# Side-chain swaps in a minibinder against a nucleotidyltransferase domain protein

The target was a polymerase beta nucleotidyltransferase domain-containing protein from Actinomycetes. Its site was a largely helical surface with adjoining loops and strands.

Target sequence: MRTKEAVERLREIATGHDLRLVVLYGSRARGDAHTGSDWDIGYVPSTDVDHLSLLRDITEALTTDAVDVTDLSRASGLLRFRAASEGVVVWESTPGAFHDFAVAAALHWYDVEPTVRQAHDELLAGMS

Starting minibinder, 63 residues: MREEFREKLIEILEKYRDQSPKKYAKLMNELFELAFEVSGGDKKEAKKLFREFMDEYEEVRRR

Folding the sequences together gives this model.
Amino acid sequence: MRTKEAVERLREIATGHDLRLVVLYGSRARGDAHTGSDWDIGYVPSTDVDHLSLLRDITEALTTDAVDVTDLSRASGLLRFRAASEGVVVWESTPGAFHDFAVAAALHWYDVEPTVRQAHDELLAGMS
Amino acid sequence: MREEFREKLIEILEKYRDQSPKKYAKLMNELFELAFEVSGGDKKEAKKLFREFMDEYEEVRRR
């Protein structure tokens, strides 16, 4: 199934499950996927969402079990930043949903990354 | 904010104004680096500036 067709089907599913944001990431978003590649799909719920029902609907719509569906509101900082950095926006329930998600993910990531990197660099500079 | 930093911000915002989504990571990295430089390494101020720079980008992009 081509990515464009998958995105169209995912938009219908997002509306049906009252999702705030749906992002496609990973190899299919980057454009380096092969036939057996997983569909990496992240979502942010507007309300409580039945994850298993959502997963079933996505699996049926994409006609494959090679899907990885993740609630980004509960995901690790690394996964949120990856989704924000390489993601194709499939669906936003309101304008700016992706922007808000991406800014929050980046702020969390940069808070951890620059602190660790800076401390490490200062130690190495002192040892030279 | 000093004029030299404002000029750098404008350059970054225009550089990515019409870019595809896959360059979003580069935009965020460049804006955070500028925010960190402007803040003199103060993380609280850098985070505030980064959010402001990203909001300004969103406004420019939508025009």

Nothing here was measured; every structure and outcome was a prediction. Initially, binder Tyr24 lay in a loop against target Phe98 and Ala102. The binder's second helix met target Ser85, Ala102, Ala106 and Tyr110, and its third ran along target His99, Val103, Ala106, Leu107 and Tyr110. Each mutant was made by swapping residues in the working design, the best binder up to that point.

## Lys22 to Met, Tyr24 to Asn and Lys43 to Leu

Binder Lys22 grazed target Ser85, Tyr24 rested on target Phe98 and Ala102, and Lys43 just reached target Asp111. In the mutant carrying Met22, Asn24 and Leu43, the predicted interaction with the target was weakened. No reliable binding arrangement emerged, and the swaps were dropped. Trading an aromatic ring for a small polar group on a hydrophobic patch may have contributed, although no swap was isolated.

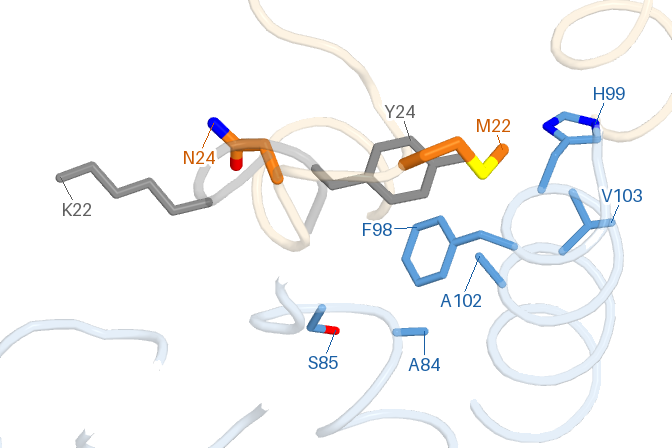
Lys22 to Met and Tyr24 to Asn, overlaid on the earlier pose near target Ser85, Phe98 and Ala102, with old side chains gray, new ones orange and target residues blue. In every panel, a dashed line is a polar contact in that particular model; the text goes by what most predictions agree on, which may be fewer bonds.

## Lys47 to Ala

Lys47, in the binder's third helix, leaned on target Leu107. The Ala47 mutant was predicted to bind neither more strongly nor more weakly than the working design and was not kept. Alanine only brushed Leu107, suggesting that the fuller contact mattered little at this stage.

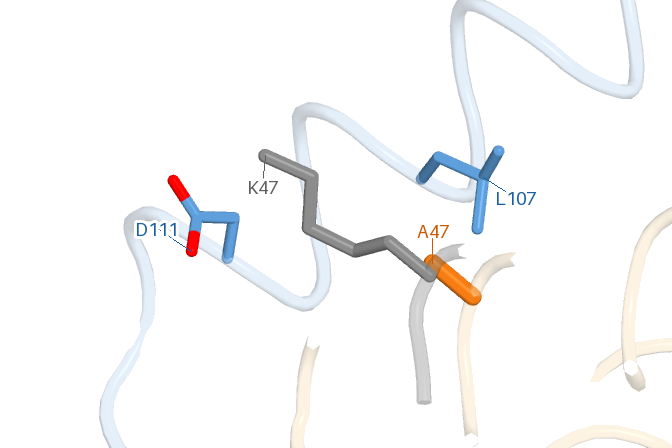
Lys47 to Ala beside target Leu107 and Asp111.

## Lys23 to Gly

Lys23, in the binder loop, had no lasting target contact. The swap to Gly counted as a winner for predicted binding and was retained. The Gly23 backbone hydrogen-bonded to that of target Gly87, and binder Tyr24 gained a similar bond with target Ser85. Glycine can adopt backbone angles that other residues disfavor, which probably let the loop settle against the target.

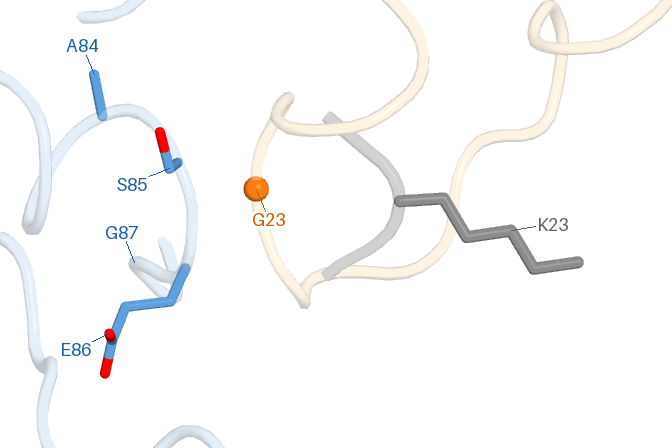
Lys23 to Gly near target Ser85 and Gly87, with the old binder overlaid on the new pose.

## Pro21 to Gly

Pro21, in the same loop, made glancing contact with target Gly87 and Val88. Computationally, the binder carrying Gly21 bound more favorably than the working design, which it replaced. Gly21 formed a main-chain hydrogen bond with target strand residue Val89, and binder Lys43 gained a bond to the backbone of target Tyr110. Proline restricts the backbone and lacks an amide hydrogen, so its removal plausibly eased pairing with the strand.

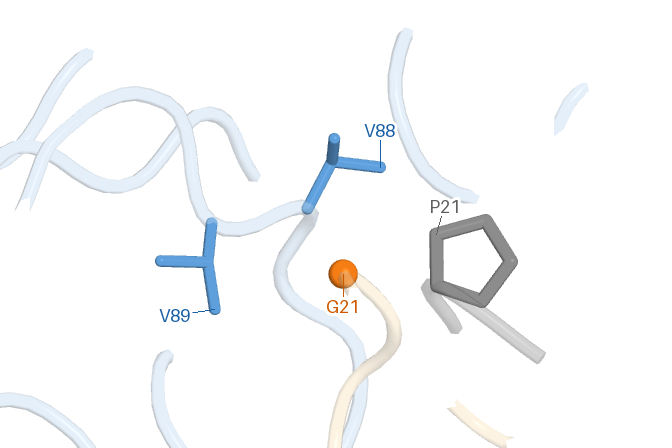
Pro21 to Gly beside target Val88 and Val89.

## Glu58 to Tyr

Glu58, in the binder's third helix, lay against target His99. In the Tyr58 mutant, the modelled interaction was strengthened, and the swap was carried forward. Tyrosine contacted target Gly96 and His99 and hydrogen-bonded to the Gly96 backbone, while binder Tyr24 gained packing and a hydrogen bond with His99. A broad ring with a polar tip seemed to suit this junction of loop and helix.

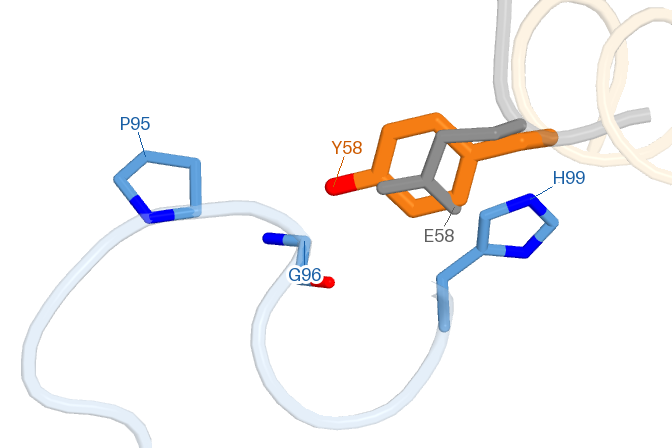
Glu58 to Tyr beside target Pro95, Gly96 and His99.

## Ser20 to Tyr, Tyr24 to Leu and Asn29 to Tyr

Binder Ser20 had no steady partner, Tyr24 packed against target Phe98, His99 and Ala102, and Asn29 skimmed target Tyr110 and Arg117. Built from the working design, the mutant with Tyr20, Leu24 and Tyr29 was the weaker predicted binder and was set aside.

Tyr20 reached target Glu92, Phe98 and His99, and Tyr29 met target His120. However, Leu24 packed only against Phe98, binder Met28 lost target Phe81 and Ala84, and binder Met54 lost His99. These losses may have outweighed the additions.

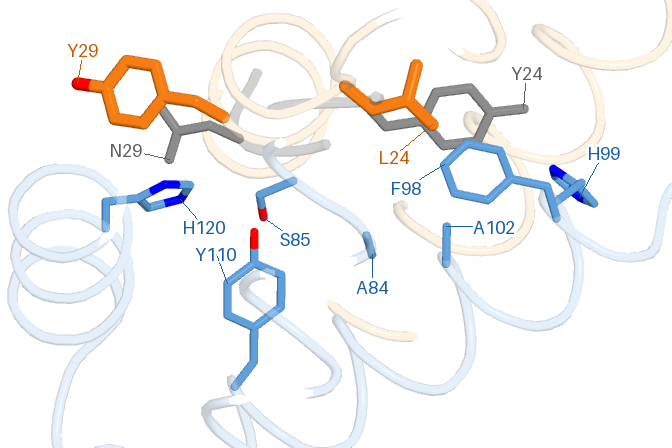
Tyr24 to Leu and Asn29 to Tyr near target Phe98, His99, Tyr110 and His120.

## Ser20 to Tyr

Ser20, the binder loop residue without a steady partner, was next swapped alone. Tyr20 was judged neutral for predicted binding and was not adopted. It packed against target Glu92, Phe98 and His99, hydrogen-bonding to Glu92 and the His99 backbone. Why these contacts brought no gain was unclear.

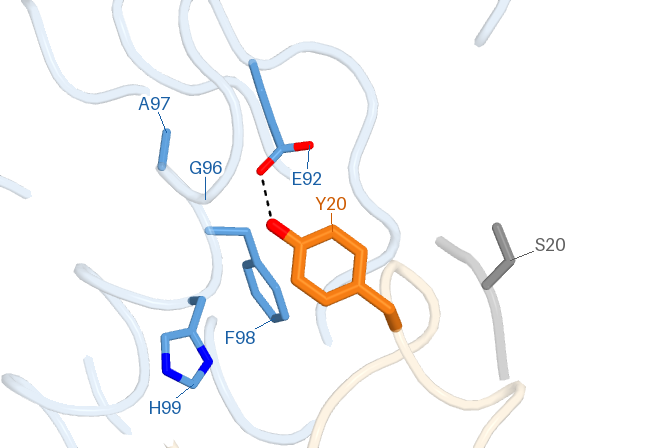
Ser20 to Tyr beside target Glu92, Phe98 and His99.

## Phe32 to Tyr

Phe32, in the binder's second helix, rested on target Tyr110. Computationally, the binder carrying Tyr32 bound comparably to the working design, so Phe32 stayed. The new ring kept the same partner, and its hydroxyl apparently added little.

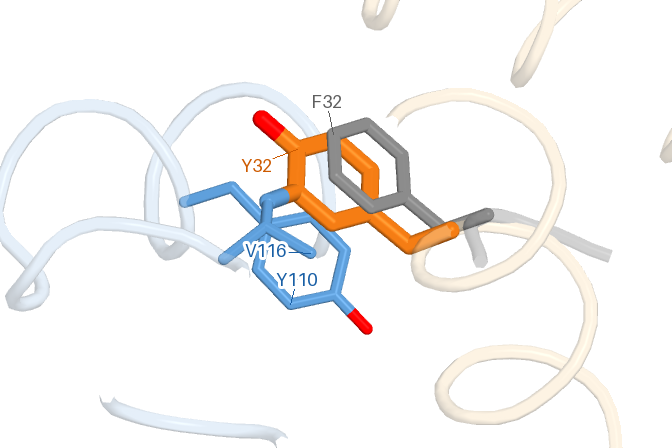
Phe32 to Tyr beside target Tyr110 and Val116.

## Phe36 to Leu

Phe36, a turn further along that binder helix, made no persistent target contact. In the Leu36 mutant, the predicted interaction was preserved, and the working design stood. Leucine did not engage the target either, consistent with a position outside the interface.

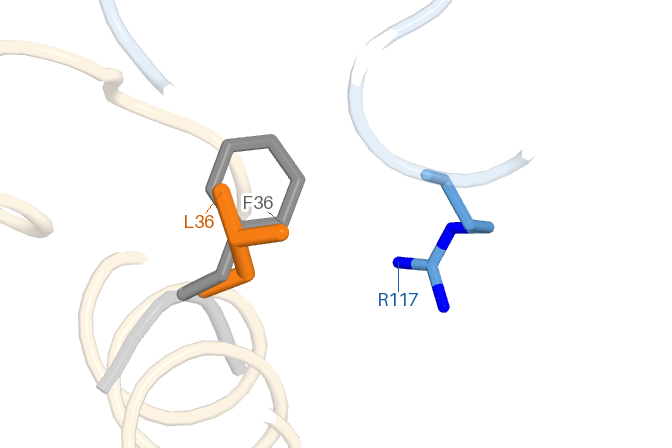
Phe36 to Leu, shown with target Arg117.

## Lys43 to Gln

Lys43, in the binder's third helix, by now hydrogen-bonded to the backbone of target Asp111. The Gln43 mutant was computed to be the weaker binder and was discarded. Glutamine bonded to the backbone of target Tyr110 instead. Losing a positive charge near acidic target residues Asp111 and Glu113 offered one possible explanation.

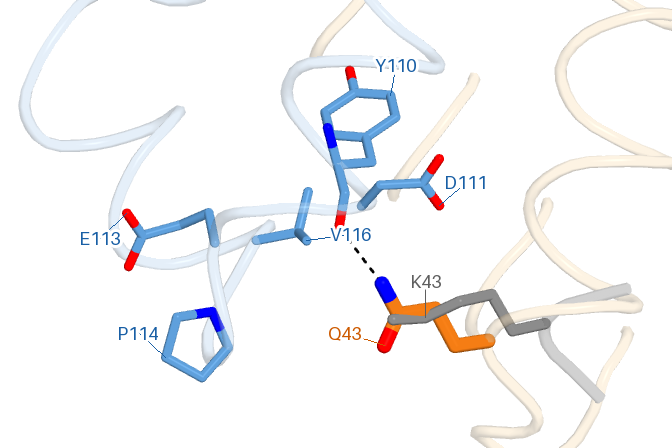
Lys43 to Gln near target Tyr110, Asp111 and Glu113.

## Tyr24 to Asp

Binder Tyr24 covered target Phe98, His99 and Ala102, hydrogen-bonded to His99, and paired its backbone with target Ala84 and Ser85. The swap to Asp was a heavy loser for predicted binding and was rejected. Of those contacts, only the Ser85 bond survived. Binder Met54 also lost His99, although binder Asn29 gained a hydrogen bond to target Tyr110. A short carboxylate probably left the hydrophobic patch uncovered while being costly to remove from water.

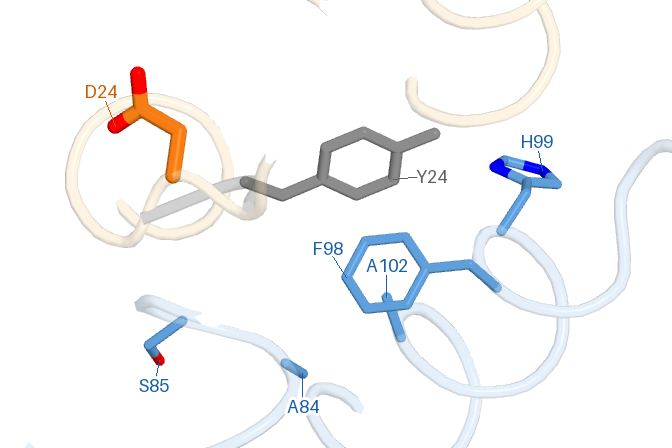
Tyr24 to Asp beside target Ser85, Phe98, His99 and Ala102.

## Lys26 to Gly, Asn29 to Tyr and Phe32 to Tyr

In the binder's second helix, Lys26 had no regular partner, Asn29 lightly touched target Tyr110 and Arg117, and Phe32 lay on Tyr110. Computationally, the binder carrying Gly26, Tyr29 and Tyr32 bound about as well as the working design and was not kept. Gly26 stayed out of contact, Tyr29 met target His120, and Tyr32 added target Val116. These contacts may have been worth little, or been offset by glycine's poor helix-forming tendency.

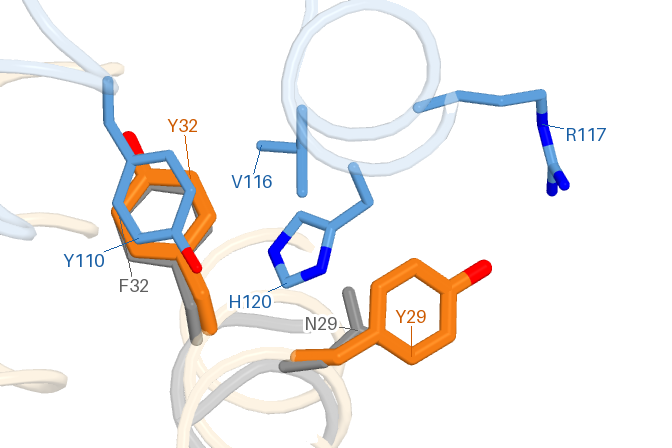
Asn29 to Tyr and Phe32 to Tyr near target Tyr110, Val116 and His120.

## Ser20 to Tyr, Tyr24 to Leu and Tyr57 to Trp

Binder Ser20 and third-helix Tyr57 lacked stable target contacts, whereas Tyr24 sat on target Phe98, His99 and Ala102. In the mutant with Tyr20, Leu24 and Trp57, the predicted interaction was strengthened, and all three swaps entered the working design.

Tyr20 again engaged target Glu92, Phe98 and His99. Leu24 lay against Phe98 and kept the backbone bonds to target Ala84 and Ser85, while Trp57 only grazed His99. Binder Met28 and Met54 held the packing they had lost when Tyr20 and Leu24 came with Tyr29. The pair's effect thus appeared to depend on context, and no single swap could be credited.

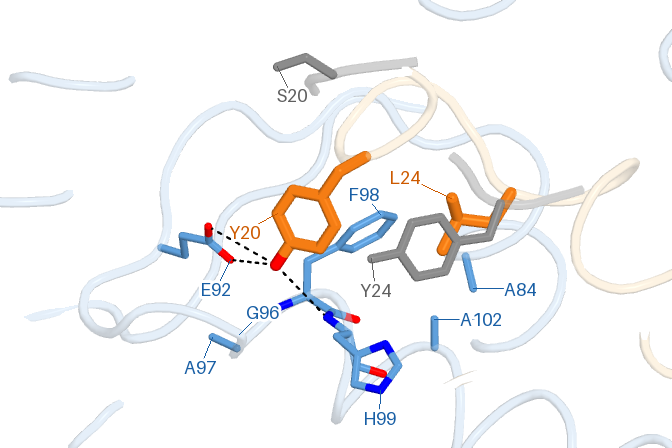
Tyr24 to Leu and Ser20 to Tyr near target Ala84, Glu92, Phe98 and His99.

## Asp55 to Glu

Asp55, in the binder's third helix, hydrogen-bonded to target His99. The Glu55 mutant was predicted to bind more weakly than the working design, so Asp55 remained. Glutamate lost the bond and scarcely met His99. With the charge unchanged, the extra methylene most likely misplaced the carboxylate.

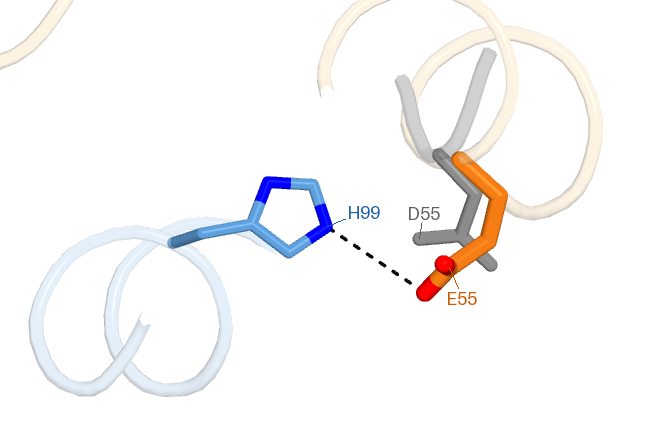
Asp55 to Glu beside target His99.

## Phe32 to Ile

Binder Phe32 still rested on target Tyr110. The swap to Ile counted as neutral for modelled binding and was not carried forward. Isoleucine packed against the same residue, suggesting that hydrophobic bulk sufficed here without an aromatic ring.

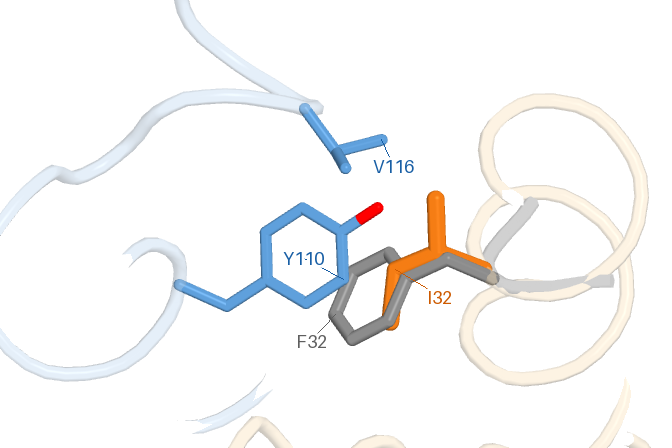
Phe32 to Ile beside target Tyr110 and Val116.

## Ala25 to Tyr, Lys26 to Trp and Glu33 to Thr

In the binder's second helix, Ala25 touched target Ser85 and shared a backbone hydrogen bond with it, Lys26 lacked a partner, and Glu33 just reached target Arg117. Computationally, the binder carrying Tyr25, Trp26 and Thr33 bound more favorably and became the working design. Tyr25 kept the Ser85 contacts and added packing against target Phe81, while Trp26 and Thr33 made no steady contact. The aromatic pairing was the most visible explanation, but Tyr25 was never tested alone.

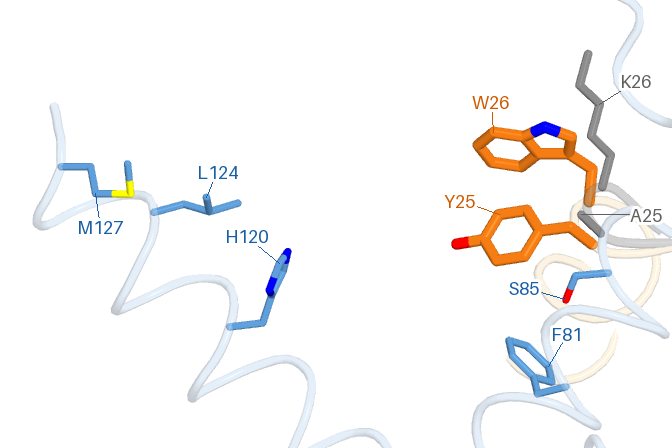
Ala25 to Tyr and Lys26 to Trp, shown with target Phe81, Ser85 and Leu124.

## Lys22 to Glu, Met28 to Phe and Lys47 to Glu

Binder Lys22 brushed target Gly87 and Phe98. Met28 nestled among target Phe81, Ala84 and Ala102, its backbone bonded to target Tyr110. Lys47 lay along target Leu107 and now formed a salt bridge with target Asp111. In the mutant with Glu22, Phe28 and Glu47, the predicted interaction was greatly weakened, and the swaps were dropped.

The mutant could not be placed reliably on the target, leaving the cause uncertain. A rigid ring may have fitted poorly where flexible methionine had sat, and Glu47 may have repelled Asp111.

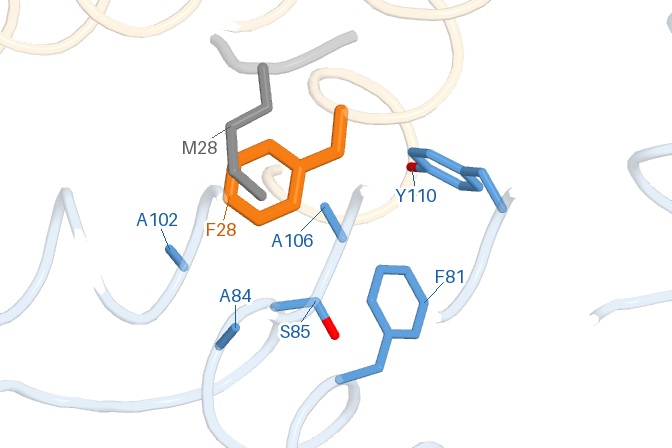
Met28 to Phe near target Phe81, Ala84, Ala102 and Tyr110.

## The final design and what the predictions favored

The best design overall carried Tyr20, Gly21, Gly23, Leu24, Tyr25, Trp26, Thr33, Trp57 and Tyr58. It was predicted to bind far better than the starting minibinder, with a confidently modelled interface.

Final sequence: MREEFREKLIEILEKYRDQYGKGLYWLMNELFTLAFEVSGGDKKEAKKLFREFMDEWYEVRRR

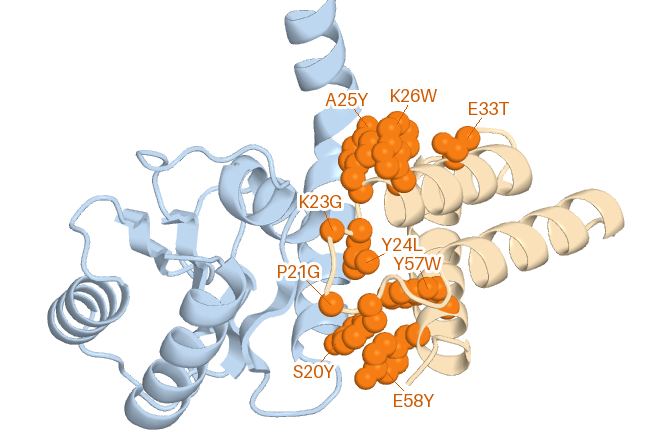
The final complex, with the target pale blue, the binder pale orange and side chains that differ from the start as orange spheres.

The predictions favored a binder loop that paired its backbone with the target's, with glycines at 21 and 23 bonding to target Val89 and Gly87. Binder position 24 suited a hydrophobic side chain over target Phe98, either tyrosine or, in some combinations, leucine. Near target Gly96 and His99, tyrosine was preferred at binder position 58 and the short aspartate at 55. Binder Tyr20 and Tyr25 added contacts with target Glu92 and Phe81, respectively, although they accompanied gains only alongside other swaps.

Binder Met28, Phe50, Arg51 and Met54 supplied packing along the target helices, though none was varied alone, and position 32 accepted Phe, Tyr or Ile against target Tyr110. Near target Asp111, lysine was favored over glutamine at binder position 43, while position 47 had tolerated alanine early on. The predictions argued against aspartate at 24, glutamate at 55 and, less certainly, asparagine at 24, a ring at 28 or acids at 22 and 47. Added contacts alone did not ensure better predicted binding, particularly when existing packing was lost.